The target is a DUF1801 domain-containing protein from the Bacteroidota/Chlorobiota group: MTILDQYLKTIPASHHELVQFLDSVITGAAPMLTSSLKWSNLTYGASKNACAIVTHKNHVNLQFFQGAHLNDPQSLLMGTGKDMRHIKYASVDEIDAEYVAILLHQAISR
The binder is a nanobody, and its starting sequence is: QVQLVESGGGLVQVGGSLRLSCVVSGSISKHYIMGWYRQAPGKRREMVADIFPRGYTNYAGSVKGRFTISRDNAKKTSYLQMNNVKPEDTGVYYCRLVDYRKYWGQGTQVTVSS

In silico complex, binder last:
Amino acid sequence: MTILDQYLKTIPASHHELVQFLDSVITGAAPMLTSSLKWSNLTYGASKNACAIVTHKNHVNLQFFQGAHLNDPQSLLMGTGKDMRHIKYASVDEIDAEYVAILLHQAISR
Amino acid sequence: QVQLVESGGGLVQVGGSLRLSCVVSGSISKHYIMGWYRQAPGKRREMVADIFPRGYTNYAGSVKGRFTISRDNAKKTSYLQMNNVKPEDTGVYYCRLVDYRKYWGQGTQVTVSS
């Protein structure tokens, strides 16, 4: 059983498609990252955490731990914290896989 | 029912070129990642290349600079151009498609002969 399979069991089935595709985008763009469950979130990192999938009742966030420091020309990153930012998704169709890959590549280069 | 059909495999001489194709049939999501994996005898299946919906690509280090992945979204097809092939490239090549589900082709044999 994969870490993704374990995470899916903890979230509503209505978000499984979205989370599964996000996982595929993250692992495809950054195969050096490993996943784990941290703070009940599906967290991806190497030497340090890069991003996490955070599931809420009505949406799914892709969280970037150093999001405030990423170049975000489409202004998709939301949040007011010191470093952490996220993109909010309500459906799988909202995921821009290419843009996620671009942001993630910046995150892992830091 | 989703099917991935690979073609273009066969025998190729060391240093030669070969082009693999993978055509997708059936109902899939609008956004999907396509890729190629390979498996040599006695080895694990390994990633060769991935291509994202708008053309972002990733390659295994062992094929970078020699292989090129491309896609034609209108035809739901991906291509793997294999140039300057080496004996180490011998194996079964599998097309992969990921939308929120993961699909594999049946595989096509590539044999590099000296």

The site on the target is mostly helical. One stretch runs from E17 to A29 and includes F21, S24 and G28. Another runs from V92 to I108, broken by a short loop at I95 and D96. Greasy residues such as F21, V25, V92 and A101 sit among acidic ones: E17, D93, D96 and E98. The starting nanobody meets this surface with all three of its loops, CDR1, CDR2 and CDR3. Residues are numbered sequentially along each chain.

Structures and outcomes alike are computed; no binding has been measured. The best design so far is called the incumbent, and each variant is compared with it.

Problem: In the incumbent, binder H31 (CDR1) rests on target F21. In CDR2, R54 forms a salt bridge with D96, and Y56 lies against E98 and A101. What happens with H31M, R54Y and Y56K together?

Solution: The variant is predicted to be deleterious, so the incumbent stays. Its modelled pose is too uncertain to say what replaces the old contacts. Swapping R54 for a neutral tyrosine probably costs the salt bridge to D96, but three mutations changed at once and the blame can't be divided.

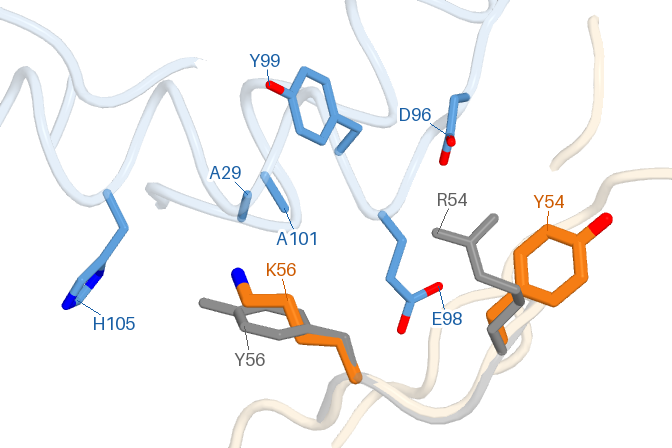
Mutations R54Y and Y56K laid onto the incumbent's pose, near target D96, E98 and A101, with old side chains gray, new ones orange and target residues blue. These views use one predicted model apiece and draw its polar contacts as dashes; the text follows the consensus of the predictions, so the two can differ.

Problem: Now take K30R in CDR1 with F52Y and N58Y in CDR2. F52 packs broadly, from V25 to A101, while the side chain of N58 hydrogen-bonds to the backbone of G28. Is it worth trading them for two tyrosines?

Solution: The trio is predicted to be beneficial and becomes the incumbent. The whole pose shifts. Y52 keeps A97, E98 and A101, Y58 gives up G28 to pack on H105, and Y56 reaches I102. K102 in CDR3 also gains a hydrogen bond to T27. R30 finds no steady partner. The aromatic ring at 58 probably suits H105, though the gain belongs to the set.

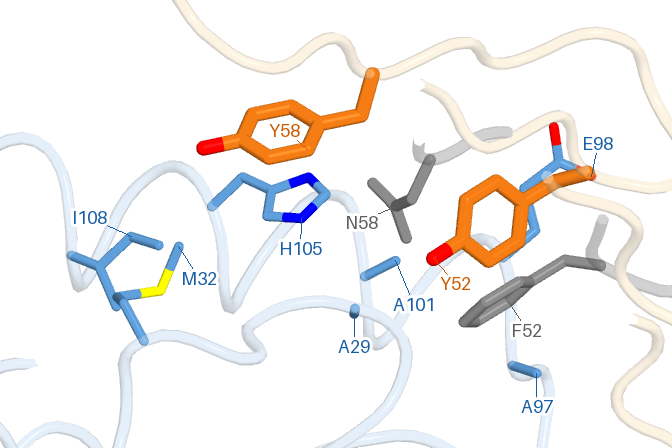
Mutations F52Y and N58Y beside target A97, E98, A101 and H105.

Problem: Y56 now packs on E98, A101, I102 and H105 and hydrogen-bonds to H105, while its backbone bonds to E98. D99 in CDR3 only grazes F21. What do Y56F and D99F do, removing one hydroxyl and one negative charge?

Solution: The pair is predicted to be strongly deleterious and is dropped. No dependable pose emerges, so the new contacts are unknown. Phenylalanine cannot make the side-chain hydrogen bond to H105, which may be part of the loss, but D99F could matter as much.

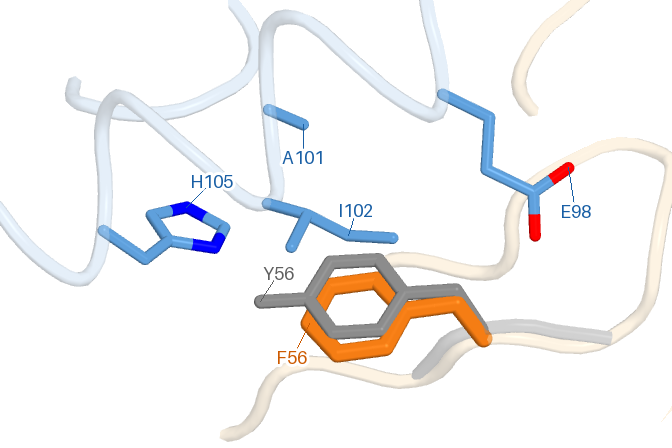
Mutation Y56F laid onto the incumbent's pose, near target E98, A101, I102 and H105.

Problem: Take position 56 alone. Y56S keeps a hydroxyl but discards the ring. Is the hydroxyl enough?

Solution: It appears not: this single mutation is predicted to be strongly deleterious, and Y56 stays. The variant's pose is again unreliable. Serine is far too small to cover what tyrosine covers across A101, I102 and H105, which is the likely reason.

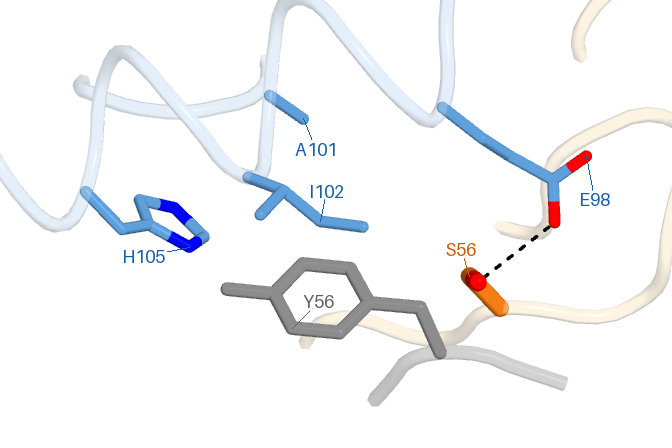
Mutation Y56S beside target E98, A101, I102 and H105.

Problem: Y52 packs on A97, E98 and A101. Y52F restores the starting design's residue within the newer incumbent, removing only a hydroxyl. Does so small a change register?

Solution: Heavily: Y52F is predicted to be strongly deleterious, and Y52 is kept. Yet F52 touches the same three target residues, and Y100 even gains F21. The one listed loss is the backbone hydrogen bond from G55 to E98. These contacts don't fully explain so large a drop.

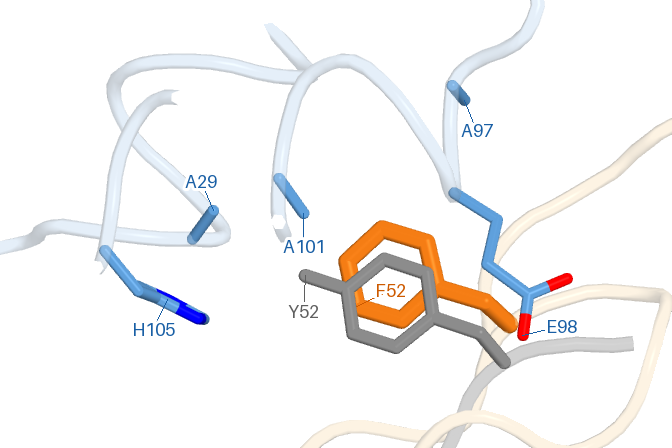
Mutation Y52F beside target A97, E98, A101 and H105.

Problem: Y58 packs on H105, and in CDR3 the side chain of R96 hydrogen-bonds to the backbone of G28. What follows from Y58K with R96H?

Solution: The double variant is predicted to be deleterious and goes no further. K58 does find hydrogen bonds to the backbone of G28 and A29, but it leaves H105, and H96 holds nothing steadily. Y56 also loses A101, I102 and its hydrogen bond to H105. The new polar contacts probably don't repay the lost packing, whichever mutation starts the trouble.

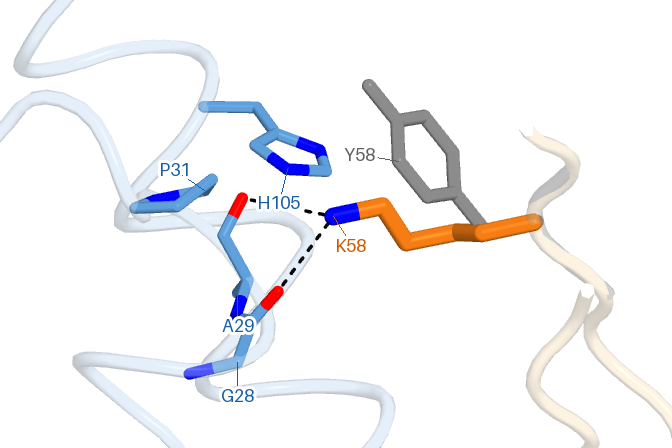
Mutation Y58K, with the incumbent laid onto the new pose, near target G28, A29 and H105.

Problem: S29 in CDR1 touches nothing steadily, and Y100 in CDR3 makes only light contact with E17, F21 and S24. What if both become phenylalanine, S29F and Y100F?

Solution: Together they are predicted to be beneficial, and the variant is the new incumbent. F100 now packs on Q20 and F21, a plausible match of greasy surfaces. F29 has no steady contact yet, and G55 loses its backbone hydrogen bond to E98. Neither mutation has been tested alone, so the credit is shared.

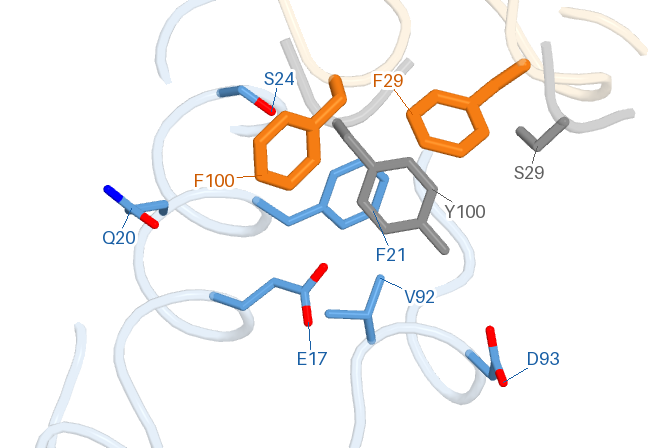
Mutations S29F and Y100F beside target E17, Q20, F21 and V92.

Problem: Return to CDR2 with P53I and Y58H. P53 only brushes E98, whereas Y58 packs on H105. Can a histidine stand in for that tyrosine?

Solution: This combination is predicted to be strongly deleterious, so P53 and Y58 remain. The modelled pose can't be trusted in detail. Histidine has a smaller ring than tyrosine and may cover H105 less well, but P53I remains a possible culprit too.

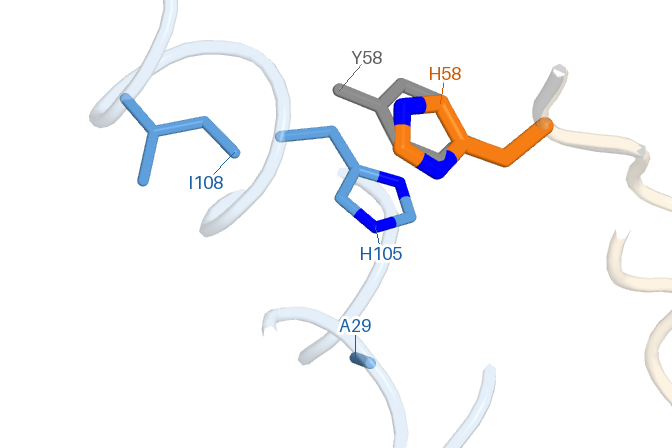
Mutation Y58H laid onto the incumbent's pose, near target A29, H105 and I108.

Problem: R101 in CDR3 has no steady contact with the target. Can R101Y matter at all?

Solution: It is predicted to be beneficial, and Y101 is carried forward. The new tyrosine touches the target no more than the arginine did. Nearby, the backbone of D99 gains a hydrogen bond to S24. Any benefit would have to be indirect, and the contacts don't show how it arises.

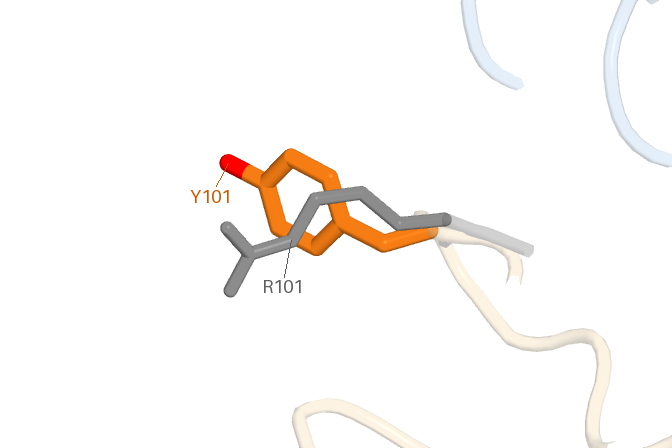
Mutation R101Y, with no target residue close enough to be drawn.

Problem: Y32 in CDR1 has no steady partner, while K102 in CDR3 hydrogen-bonds to T27. What do Y32P and K102H bring?

Solution: Another advance: the pair is predicted to be beneficial and becomes the incumbent. H102 keeps the bond to T27, adds one to the backbone of S24, and packs on both residues. Elsewhere, R30 reaches the backbone of I95 and Y52 packs on H105. Histidine can both pack and hydrogen-bond, which seems to suit this spot, but P32, still without contacts, came along with it.

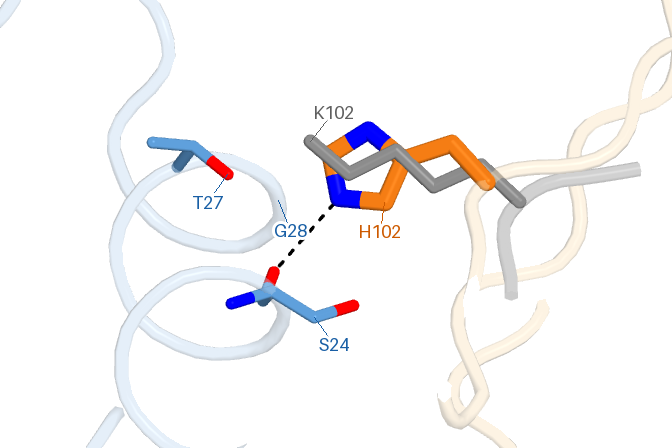
Mutation K102H beside target S24, T27 and G28.

Problem: D50 in CDR2 barely meets G28. D50N removes its charge, and Y56F again removes the hydroxyl at 56. Does a new contact at 50 make up for it?

Solution: No. The pair is predicted to be strongly deleterious, and the incumbent holds. N50 does hydrogen-bond to the backbone of G28, but R96 loses its own contacts there. F56 still packs on E98, I102 and H105, yet loses A101 and the hydrogen bond to H105. That lost bond may contribute, though D50N is not separated from it.

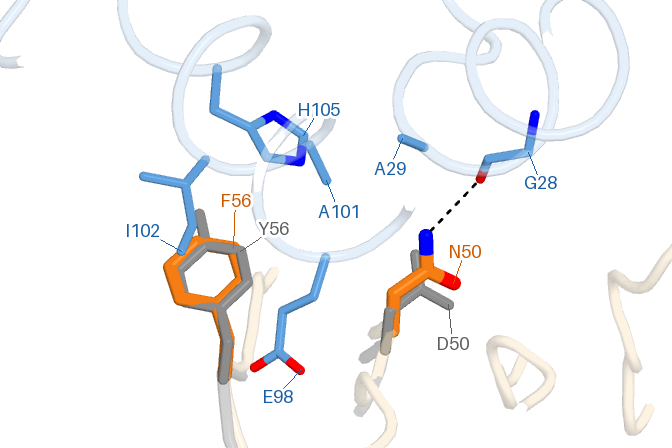
Mutations D50N and Y56F beside target G28, E98, A101, I102 and H105.

Problem: Suppose position 56 becomes polar but not aromatic, Y56Q, while its neighbour gains a larger ring, Y58W. Can one cover for the other?

Solution: Apparently not, as the variant is predicted to be deleterious and is set aside. W58 still packs on H105. Q56 keeps E98, including the backbone hydrogen bond, but loses A101, I102 and H105, and Y52 also leaves H105. The missing ring at 56 is a likely factor, without clearing Y58W.

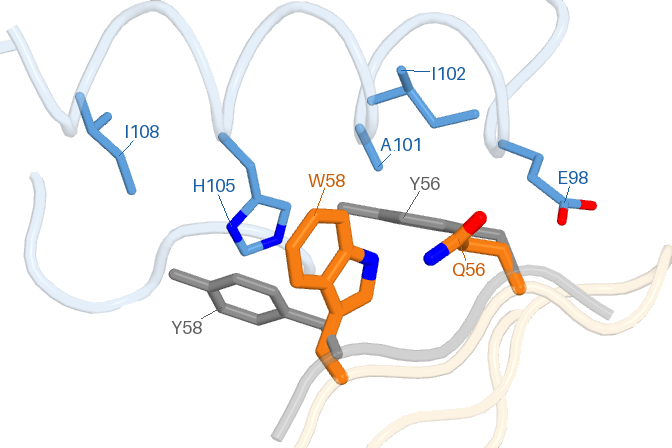
Mutations Y56Q and Y58W beside target E98, A101, I102 and H105.

Problem: F100 now packs on E17, Q20 and F21, and its backbone bonds to S24. F100Y puts the hydroxyl back. Is it missed?

Solution: Not noticeably: F100Y is predicted to be neutral, and F100 stays. Y100 gains a hydrogen bond to E17 and packing on V92, but F29 lets go of V92 and V98 of G28. Gains and losses may roughly cancel.

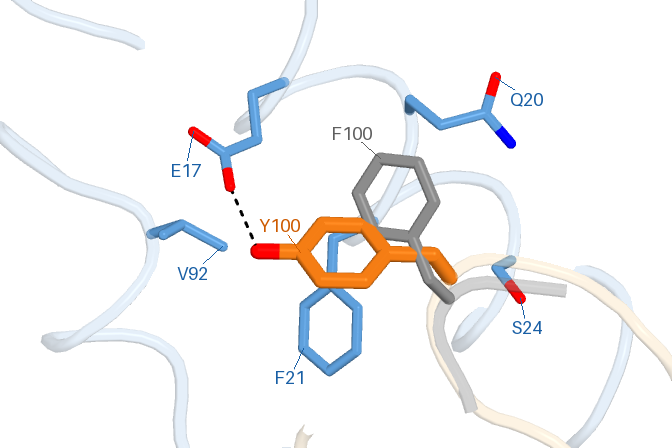
Mutation F100Y beside target E17, Q20, F21, S24 and V92.

Problem: H102 hydrogen-bonds to T27 and to the backbone of S24, and packs on both residues. Would a purely greasy side chain do, as in H102L?

Solution: This lone mutation is predicted to be strongly deleterious, so H102 is retained. L102 has no steady contact, and the backbone of F100 loses its bond to S24. Leucine's side chain cannot hydrogen-bond, a probable reason for the fall.

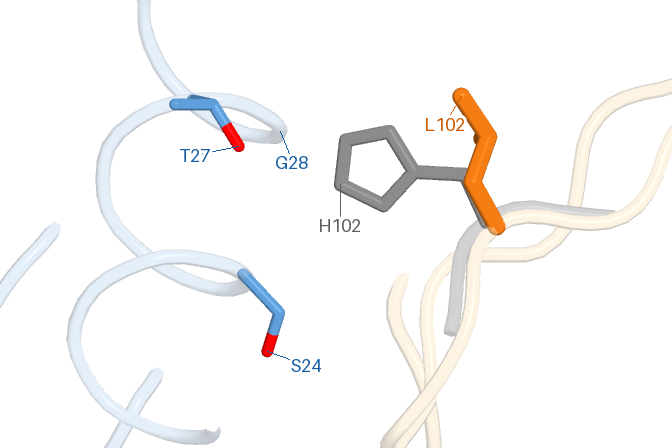
Mutation H102L beside target S24, T27 and G28.

Problem: H31 no longer has a steady contact, and P53 packs on E98. What do H31M and P53R change?

Solution: The two together are predicted to be beneficial and form the new incumbent. Curiously, M31 finds no steady partner and R53 only skims E98. The gains lie next door: R30 hydrogen-bonds to the backbone of D93, and P32 packs on F21 and A97. Against that, Y52 leaves H105 and R54 loses a salt bridge with E98. The contacts don't say which mutation helps.

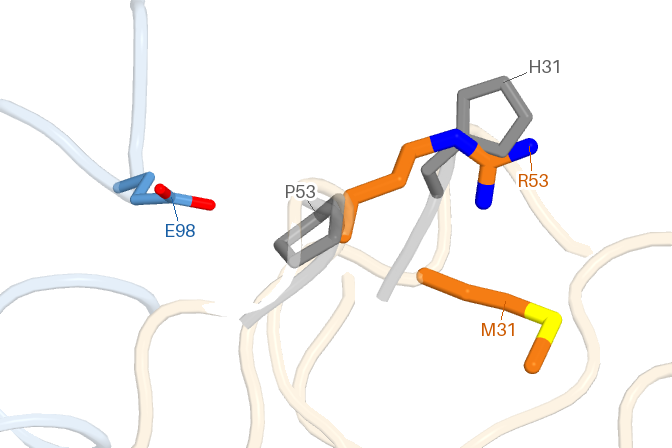
Mutations H31M and P53R beside target E98.

Problem: R54 still holds its salt bridge to D96, and V98 in CDR3 packs on S24. What becomes of the interface with R54H and V98I?

Solution: The variant is predicted to be deleterious, and the incumbent survives. H54 keeps only the backbone hydrogen bond to E98. I98 moves from S24 to G28, F29 drops F21 and V92, and R30 loses the backbone of D93. Losing the salt bridge to D96 probably hurts, but V98I shares the suspicion.

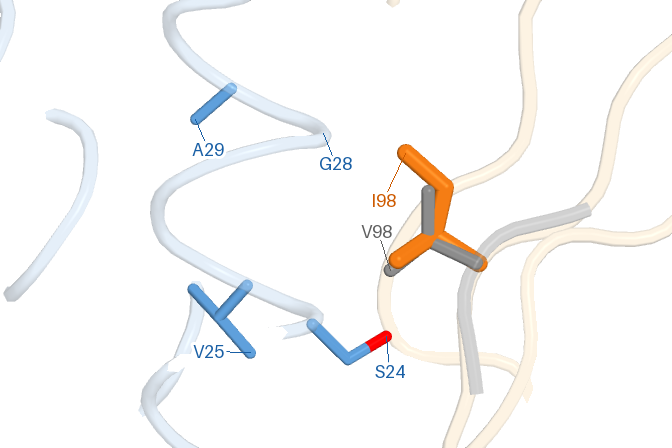
Mutation V98I beside target S24, V25, G28 and A29.

Problem: R53 barely meets E98. Does its charge earn its place, or will R53S serve?

Solution: R53S is predicted to be neutral, and the incumbent is unchanged. S53 meets E98 just as lightly, so the positive charge seems to matter little here.

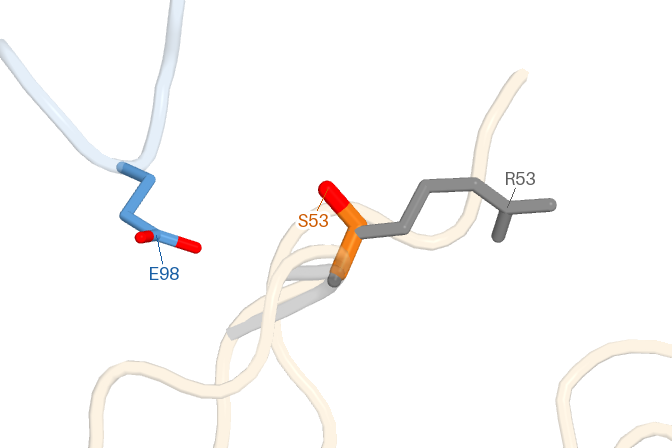
Mutation R53S beside target E98.

The best design overall is therefore the variant that brought in H31M and P53R, predicted to be far better than the start: QVQLVESGGGLVQVGGSLRLSCVVSGSIFRMPIMGWYRQAPGKRREMVADIYRRGYTYYAGSVKGRFTISRDNAKKTSYLQMNNVKPEDTGVYYCRLVDFYHYWGQGTQVTVSS

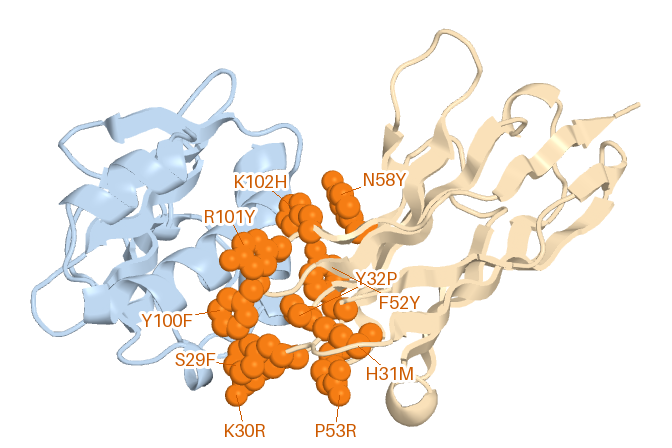
The whole final complex, target pale blue and binder pale orange, with side chains that differ from the start shown as orange spheres.

What, then, does this target want from a binder? The predictions favor tyrosine at 56, spanning E98, A101, I102 and H105. Serine alone fails there, and phenylalanine, glutamine and lysine each appear only in losing combinations. They favor tyrosine at 52 over phenylalanine, for reasons the contacts leave open. Tyrosine at 58 suits H105; lysine, histidine and tryptophan all came with losses, though never alone.

Acidic D96 calls for a positive charge, and R54 supplies it; both variants without it lose, each with other mutations present. R30 plays a similar part at D93 in the final model. Near S24 and T27, position 102 wants a side chain that can hydrogen-bond, with histidine the best seen and leucine a poor choice. Beside F21, position 100 wants an aromatic ring, and phenylalanine and tyrosine serve about equally. R96, bonded to the backbone of G28, looks worth keeping, though its one replacement was not tested alone.

Position 53 can be arginine or serine. The main things to avoid are shrinking the ring at 56, stripping the hydroxyl from 52, and putting a purely greasy side chain at 102.